# Nanobody mutations against a DUF469 family protein

The target is a DUF469 family protein from Pseudomonadota.

Target sequence: MLKPVSKPRSRRLRKKLHIDEFQQLGFRIEFKLRPGMTDAQEDNFWDEFILEAIEANQLLFAGSETGFVVPMGSVSATPEHQQRVQTWLKARLEVFSVNIGPLMDAWYPESL

Starting nanobody, numbered sequentially along the chain: QVQLVETGGGLVQPGGSLKLSCAASGSIFEFLTLGWYRQAPGKQRELVATMSSNGRIKSEDSVKGRFTISRDNAKNTVYLQMNSLKPEDTAVYYCNASLSRGGRYAYWGQGTQVTVSS

In silico complex, binder last:
């Protein structure tokens, strides 16, 4: 997919497209849940994860045990966001491994 | 803006087939729950099929066995193969990509018309 850069754009459009000063960084995460959880236990874990680790920090999440985190609005993710998500996951008894990826452009991956 | 762009709609006879495509963007694409919804005139938008990032599929009962959702992460594209089309399948079909579980944060395409008539 190509970055839409063909002519000067208004601030409103640059913000809508996540380009220039509105580049939005996010990060990948991977974690593993212990086997043998019931559907109800998994649903409760995911509800708490989304509420407490993600939305309470003004973040959004896409995926499952492998996923991507991006902040609400147009701001970029920060190392503090990465640390908060990692800390929350590492404190959970349901989680036995956590891997937090580097900050990266959520919308326009680098090309060579 | 990040865009979802649907293609593949058109006019088809009952019993015919169409394949809808929806191209999306971003490093985030492989993690999104992708889906197809449809809206017939005078009706509410309804789910047709979704596919989670880990491949789980959910389909409306009336399309099971006839419609197949698939995705190609290398092309950032989700597909809907529609077979054995019926007049009641006539609708505008919308591509959807959602963040956060439960679908509270989503991106929508502009839609593509599918018309099934003899």
């Amino acid at each position: 997919m190509l970055k839409p850069v063909s002519k000067p754009r208004s601030r409103r459009l640059r913000k809508k497209l996540h380009i220039d000063e509105f580049q939005q960084l996010g990060f990948r995460i991977e974690f593993k849940l212990r086997p043998g959880m019931t559907d109800a236990q998994e649903d409760n874990f995911w509800d708490e994860f989304i509420l407490e680790a993600i939305e309470a920090n003004q973040l959004l999440f896409a995926g499952s045990e492998t996923g991507f985190v991006v902040p609400m609005g147009s701001v970029s993710a920060t190392p503090e966001h990465q640390q908060r998500v990692q800390t929350w996951l590492k404190a959970r008894l349901e989680v036995f491994s956590v891997n937090i990826g580097p900050l990266m452009d959520a919308w326009y991956p680098e090309s060579l | 803006q990040v865009q979802l762009v649907e293609t593949g709609g058109g006019l088809v006879q009952p019993g015919g087939s169409l394949k809808l495509s929806c191209a999306a963007s971003g490093s985030i694409f492989e993690f999104l729950t992708l889906g197809w919804y449809r809206q017939a005139p005078g009706k509410q938008r309804e789910l047709v099929a979704t596919m989670s990032s880990n491949g789980r599929i959910k389909s409306e009962d009336s399309v099971k066995g006839r419609f197949t959702i698939s995705r190609d992460n290398a092309k950032n594209t989700v597909y809907l193969q529609m077979n054995s089309l019926k007049p009641e399948d006539t609708a505008v079909y919308y591509c959807n990509a959602s963040l956060s579980r439960g679908g509270r944060y989503a991106y929508w395409g502009q839609g593509t018309q599918v018309t099934v008539s003899s």

All structures and outcomes here come from computed predictions, not from binding measurements.

## 1. Ile28 to Tyr

The nanobody's Ile28, in CDR1, lies against target Ala62, Phe68 and Trp107 and shares a backbone hydrogen bond with Ala106. What does tyrosine do here?

Result: The predicted gain is large, and this variant becomes the parent sequence. Tyr28 contacts target Phe68, Val70 and Ala106. Its ring probably covers this hydrophobic patch better, outweighing the lost backbone bond.

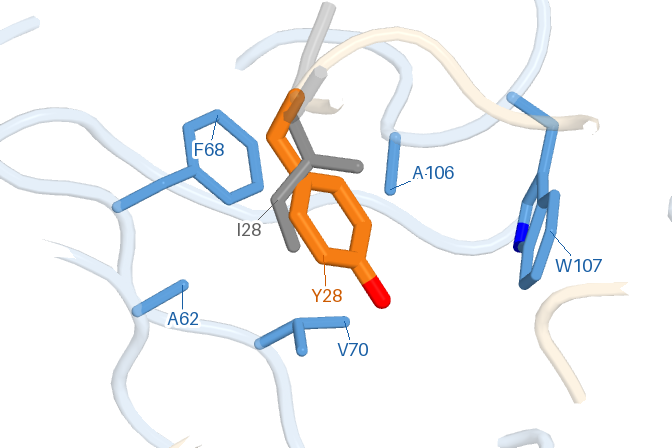
Ile28 to Tyr near target Phe68, Val70 and Ala106, with the old side chain gray, the new one orange and target residues blue. In every panel, a dashed line is a polar contact in that particular model; only those that persist from model to model count as bonds in the text.

## 2. Arg101 to Phe

In CDR3, Arg101 rests on a target helix, touching Trp46 and forming a salt bridge with Asp43. How does phenylalanine compare?

Result: The mutation is predicted to impair binding and is dropped. Phe101 meets target Trp46 and Ile50, but the salt bridge disappears. A purely nonpolar ring may poorly replace a side chain that also hydrogen-bonds.

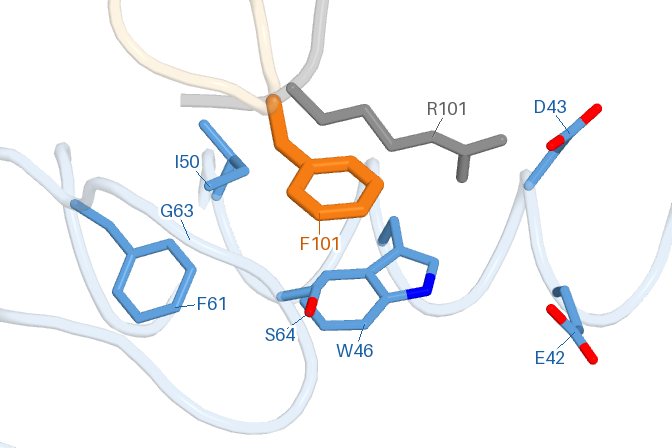
Arg101 to Phe beside target Asp43, Trp46 and Ile50.

## 3. Phe31 to Tyr

CDR1's Phe31 lies across target Arg28, Ala62 and Thr66 through Phe68, bonding backbone to backbone with Gly63. What follows from adding a hydroxyl?

Result: The predicted effect is negative, so Phe31 stays. Tyr31 retains most contacts and hydrogen-bonds to target Arg28. These contacts do not explain the decline.

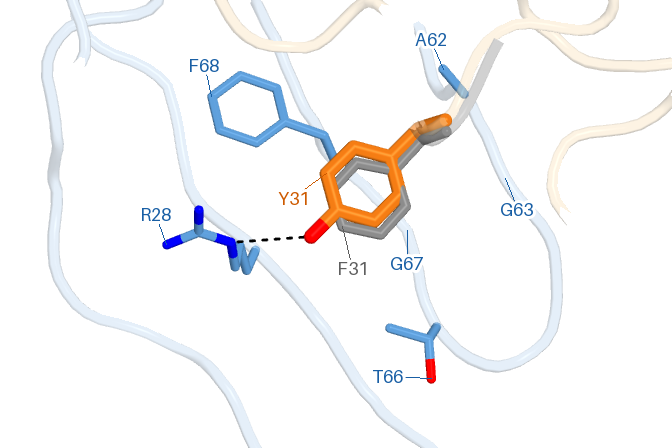
Phe31 to Tyr among target Arg28, Ala62 and Phe68.

## 4. Phe31 to Ile

How does isoleucine fare in place of the same Phe31 ring, which covers target Ala62, Gly67 and Phe68?

Result: It is strongly disfavored by the calculation and is discarded. No reliable binding arrangement emerges. A short, branched side chain may be unable to cover the strand surface as a flat ring does.

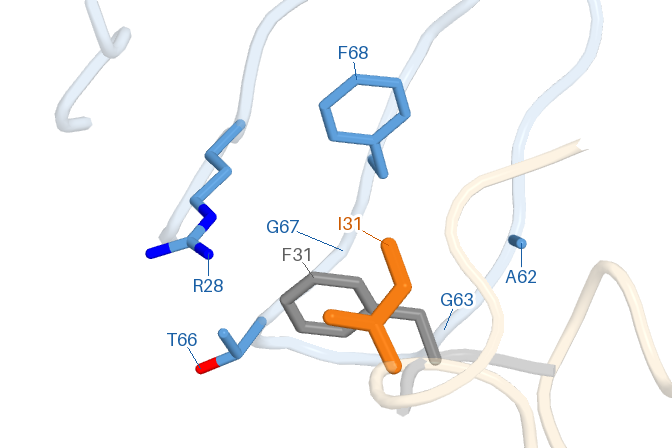
Phe31 to Ile with target Arg28, Ala62 and Phe68.

## 5. Ser27 to Ile

Ser27 in CDR1 hydrogen-bonds to the backbone of target loop residues Asp105 and Ala106, and touches Trp107 and Pro109. What happens with isoleucine?

Result: A large predicted loss leaves the parent sequence unchanged. Ile27 touches only target Trp107, and the nanobody's Leu99 loses target Ala62. Replacing a small hydroxyl-bearing side chain with branched hydrocarbon probably disrupts the close fit to the loop.

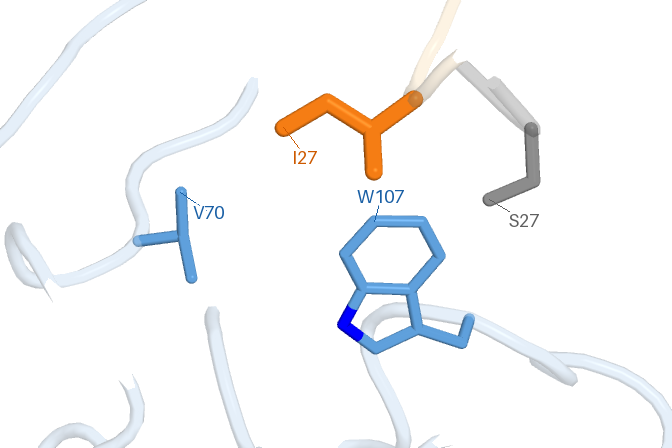
Ser27 to Ile near target Val70 and Trp107, with the old binder overlaid on the new pose.

## 6. Ser27 to Leu

What if leucine replaces Ser27 and its hydrogen bonds to target Asp105 and Ala106?

Result: This is predicted to be damaging, though less severely, and Ser27 remains. Leu27 keeps the backbone bond with target Ala106 and contacts Phe68, Met104 and Pro109, while CDR3 contacts shift. The added packing apparently cannot replace serine's side-chain hydrogen bonds.

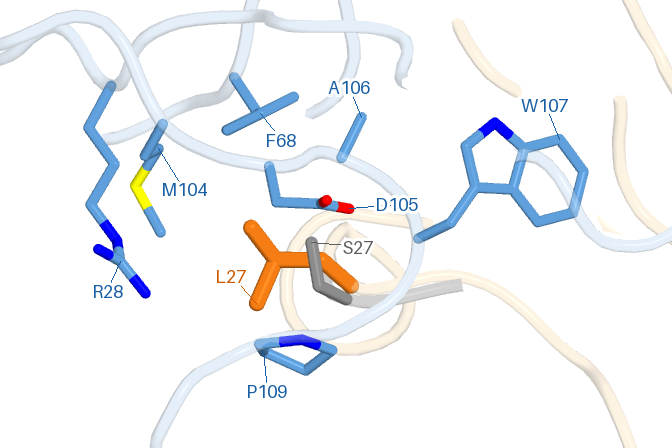
Ser27 to Leu among target Phe68, Met104, Ala106 and Pro109.

## 7. Ser27 to Thr, Tyr28 to Ser, Tyr105 to Met

Ser27 grips the target's Asp105 loop, Tyr28 covers target Phe68 and Val70, and CDR3's Tyr105 touches target Glu55, Leu60 and Met72. What does changing them together do?

Result: The predicted effect is strongly negative, and none is kept. The model cannot place the nanobody with confidence. Losing both aromatic rings is a plausible cause, but the mutations' effects cannot be separated.

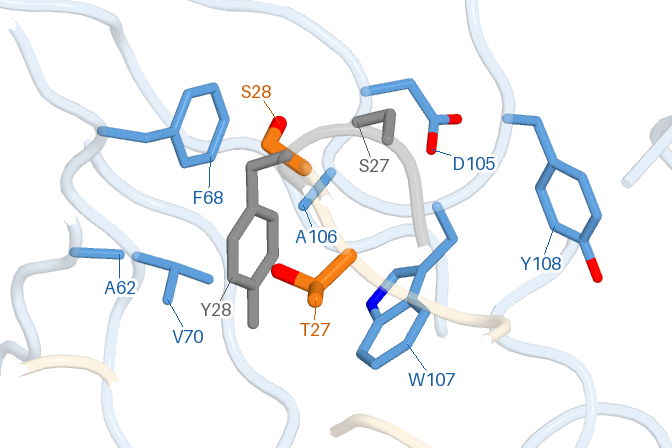
Ser27 to Thr and Tyr28 to Ser near target Phe68, Val70 and Ala106, with the variant overlaid on the earlier pose.

## 8. Phe31 to Tyr, Ser100 to Asp, Gly103 to Arg

Phe31 covers target Ala62 and Phe68. In CDR3, Ser100 shares a backbone bond with target Phe61, and Gly103 has no consistent partner. How does this combination fare?

Result: It is predicted to improve binding and becomes the parent sequence. Tyr31 sits much as phenylalanine did. Asp100 keeps the Phe61 bond and reaches target Ile50, Leu60 and Glu55, despite sharing the last one's negative charge. Arg103 lies against target Ile50 and Leu51. Since Tyr31 alone was disfavored, broader CDR3 contact with the helix may be responsible.

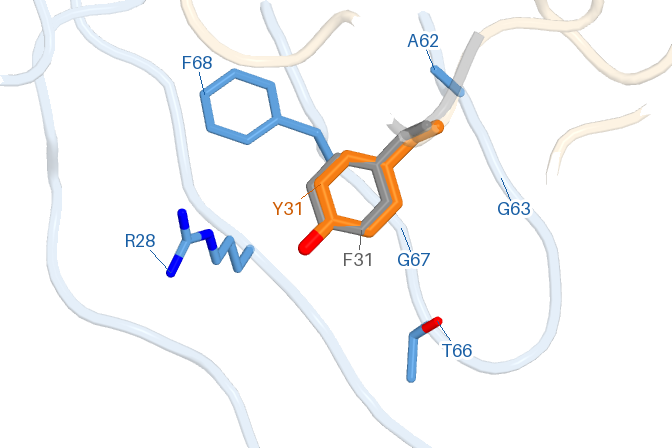
Phe31 to Tyr, one of this variant's mutations, beside target Arg28, Ala62 and Phe68.

## 9. Tyr28 to Lys, Leu32 to Val, Arg103 to Thr

Tyr28 covers target Ala62, Phe68, Val70 and Ala106, CDR1's Leu32 grazes target Ala62, and Arg103 meets target Ile50 and Leu51. What is their joint replacement's effect?

Result: The calculation strongly disfavors it, so all three are dropped. No dependable pose is found. Lysine's charge on a hydrophobic patch could be costly, although no single mutation can be blamed.

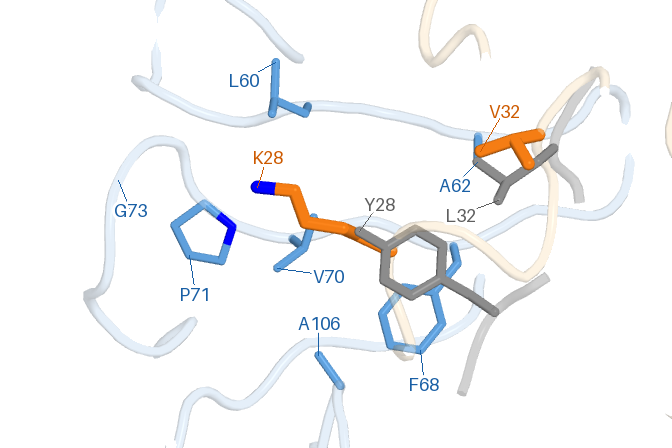
Tyr28 to Lys and Leu32 to Val near target Ala62, Phe68 and Val70, with the variant superimposed on the earlier pose.

## 10. Tyr105 to Leu

The nanobody's Tyr105 rests on target Leu60 and Met72. How does leucine behave there?

Result: The predicted loss is large, and Tyr105 stays. Leu105 has no lasting target contact, and neighboring Arg104 meets target Leu60 instead. Leucine is hydrophobic but probably lacks the ring's reach.

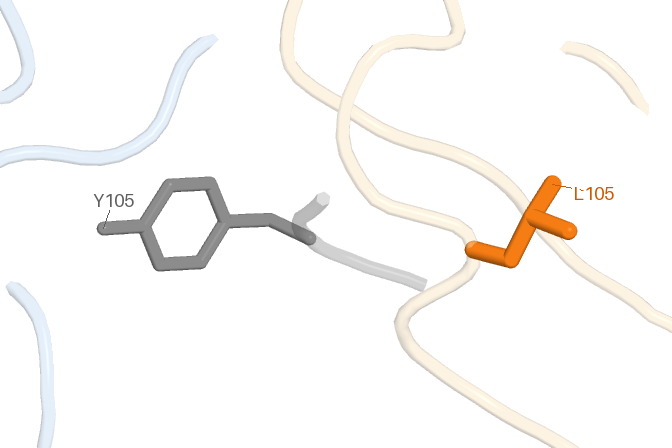
Tyr105 to Leu, with the old binder overlaid on the new pose and no target residue close enough to draw.

## 11. Leu99 to Phe

CDR3's Leu99 sits on target strand residues Leu60 and Ala62. What does a larger side chain do?

Result: Phenylalanine is predicted to be very damaging and is not retained. It adds contacts with target Phe61 and Val70, but the nanobody's Tyr28 loses target Ala62. The rings may compete for space, so more contacts need not mean a better fit.

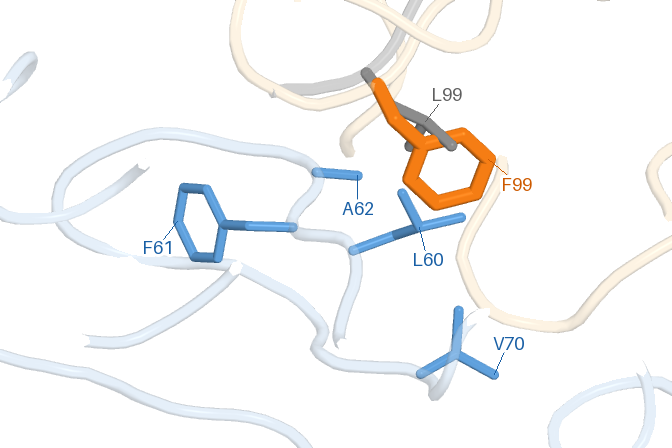
Leu99 to Phe against target Leu60, Phe61, Ala62 and Val70.

## 12. Arg101 to Asn

Arg101 now touches target Trp46 and Ile50 and hydrogen-bonds to the Gly63 backbone. What changes with asparagine?

Result: Binding is predicted to be sharply impaired, so Arg101 remains. Asn101 only brushes target Trp46, Phe61 and Gly63. Although polar, it is probably too small to pack well while making that hydrogen bond.

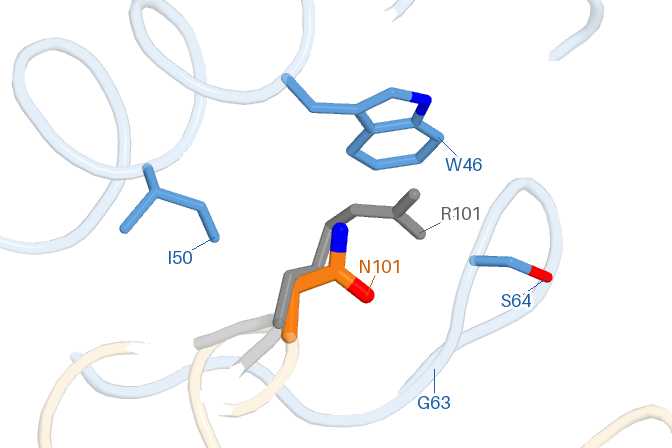
Arg101 to Asn near target Trp46, Ile50 and Gly63.

## 13. Tyr28 to Phe, Leu32 to Pro, Tyr107 to Lys

Tyr28 covers the target's Phe68 patch, while Leu32 and the nanobody's Tyr107, in CDR3, lightly touch target Ala62 and Leu60, respectively. How do these mutations fare together?

Result: They bring a large predicted loss and are discarded. The complex has no trustworthy pose. Proline might distort CDR1, but this variant cannot isolate that effect or show whether Tyr28 needs its hydroxyl.

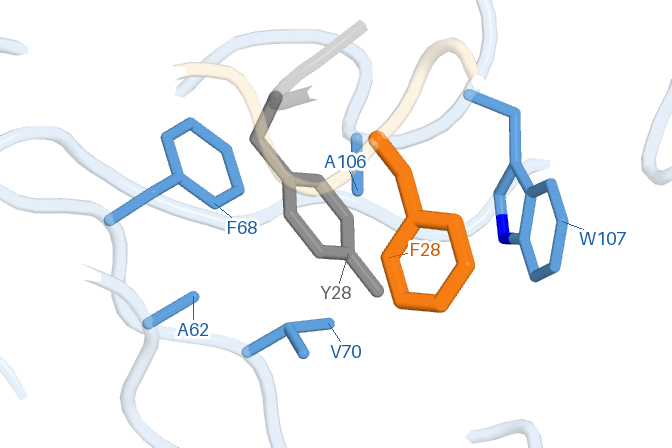
Tyr28 to Phe, one of this variant's mutations, with target Ala62, Phe68 and Val70.

## 14. Tyr31 to Trp

Tyr31 lies over target Ala62 and Thr66 through Phe68, with a backbone bond to Gly63. What does tryptophan do here?

Result: The predicted effect is strongly negative, and Tyr31 stays. Trp31 preserves these contacts and adds target Arg28, while the nanobody's Tyr105 loses target Met72. The bulkier ring may shift the binder, though the contacts hardly explain so large a decline.

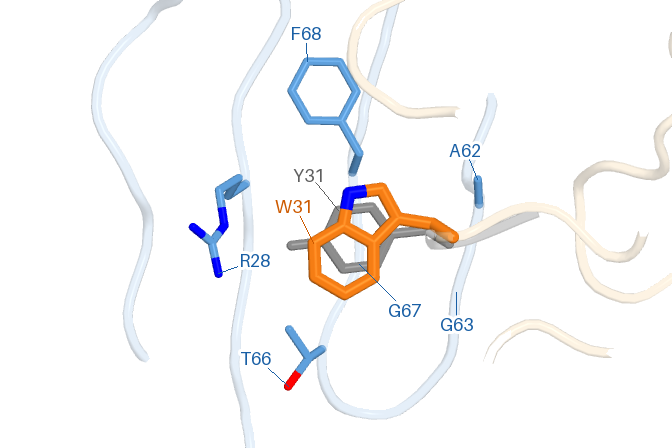
Tyr31 to Trp among target Arg28, Ala62 and Phe68.

## 15. Tyr28 to Ile

Tyr28 contacts target Ala62, Phe68, Val70 and Ala106. What happens if the original isoleucine returns?

Result: The reversal is predicted to be highly damaging and is dropped. Ile28 reaches only target Phe68 and Trp107, supporting the inference that tyrosine fills this patch better.

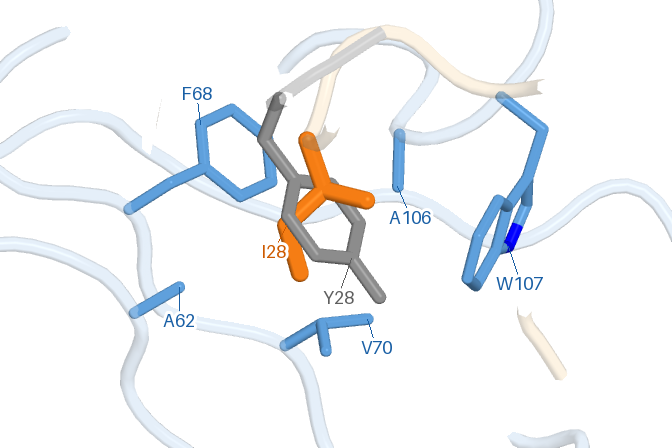
Tyr28 to Ile beside target Phe68, Val70 and Trp107.

## 16. Arg103 to Gly

Arg103 lies along target Ile50 and Leu51. What follows from restoring glycine?

Result: The calculation disfavors it, so Arg103 is kept. Gly103 makes no stable contact, and the nanobody's Asp100 loses target Ile50 and Glu55. This isolates a contribution from arginine, whose long side chain probably helps seat CDR3 on the helix.

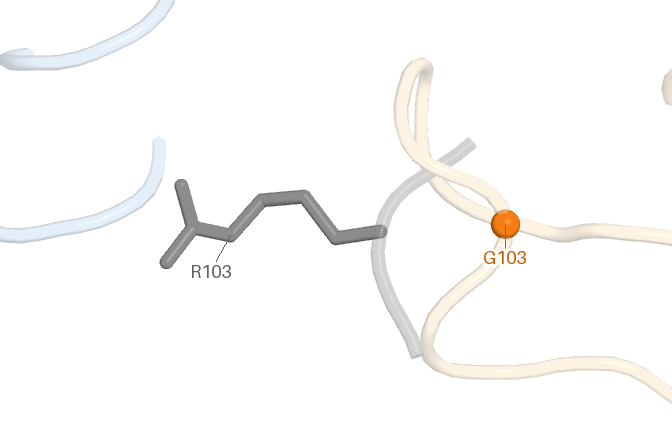
Arg103 to Gly, with the old binder superimposed on the new pose and no target residue near enough to show.

## 17. Arg101 to His

How does histidine compare with Arg101, which contacts target Trp46, Ile50 and the Gly63 backbone?

Result: It is predicted to be tolerated, with essentially no change, and the parent sequence stands. His101 loses target Ile50 but keeps Trp46 and the Gly63 hydrogen bond. Packing combined with hydrogen bonding, which neither phenylalanine nor asparagine achieved, may matter more than a full positive charge.

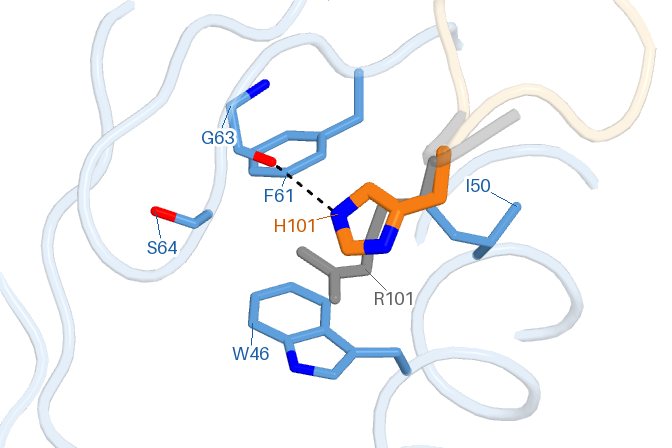
Arg101 to His near target Trp46, Ile50 and Gly63.

## 18. Gly26 to Asn

CDR1's Gly26 only skims target Ala106 and Trp107. What does adding an asparagine side chain do?

Result: The mutation is predicted to be advantageous and is carried forward. Asn26 itself still makes little contact, but Ser27 gains target Tyr108, and CDR2's Asn54 hydrogen-bonds to target Ser64. The benefit may be indirect, through a change in loop shape.

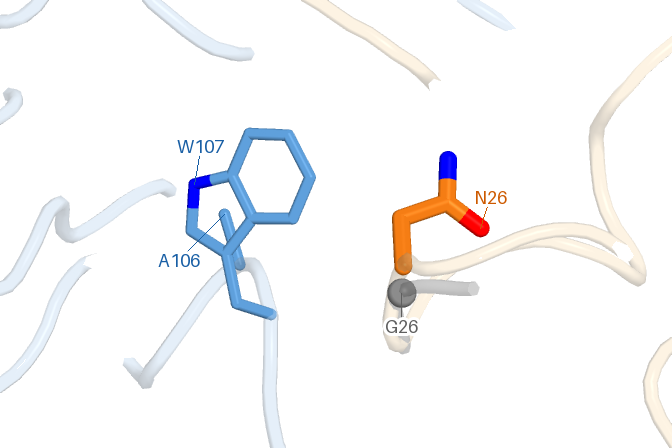
Gly26 to Asn beside target Ala106 and Trp107.

## What this target wants from a binder

The best design carries Gly26 to Asn, Ile28 to Tyr, Phe31 to Tyr, Ser100 to Asp and Gly103 to Arg. Its interface is confidently modelled, with a large predicted gain over the start.

Final sequence: QVQLVETGGGLVQPGGSLKLSCAASNSYFEYLTLGWYRQAPGKQRELVATMSSNGRIKSEDSVKGRFTISRDNAKNTVYLQMNSLKPEDTAVYYCNASLDRGRRYAYWGQGTQVTVSS

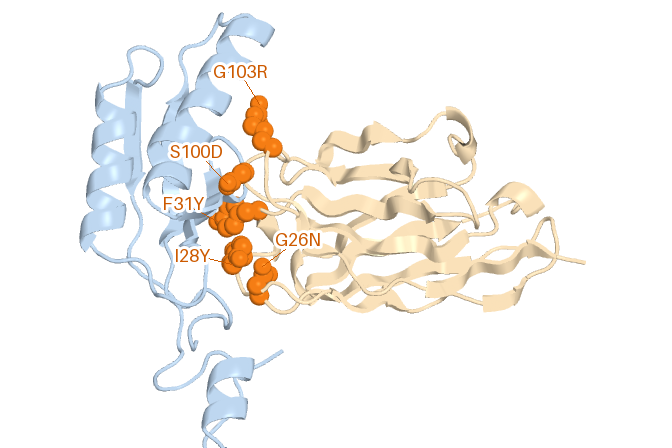
The final complex, with the target pale blue, the nanobody pale orange and mutated side chains as orange spheres.

In CDR1, the predictions favor Asn26 beside a small, hydrogen-bonding Ser27 that holds the target's Asp105 to Pro109 loop. They favor tyrosine at 28 against target Ala62, Phe68 and Ala106, and a single aromatic ring at 31 over target Thr66 through Phe68. Tyr31 is retained only as part of a combination.

In CDR3, they favor Leu99 and Tyr105 around target Leu60, with backbone pairing between position 100 and target Phe61; Asp100 is never tested alone. Position 101 suits arginine or histidine, which can pack against target Trp46 and also hydrogen-bond. Arginine is favored at 103. In the final model it forms a salt bridge with target Asp47, as the unmutated Arg104 does with Glu55.

The predictions argue against hydrophobic bulk at 27, isoleucine at 28 or 31, larger rings at 31, phenylalanine at 99 or 101, and shorter replacements such as Asn101, Gly103 and Leu105.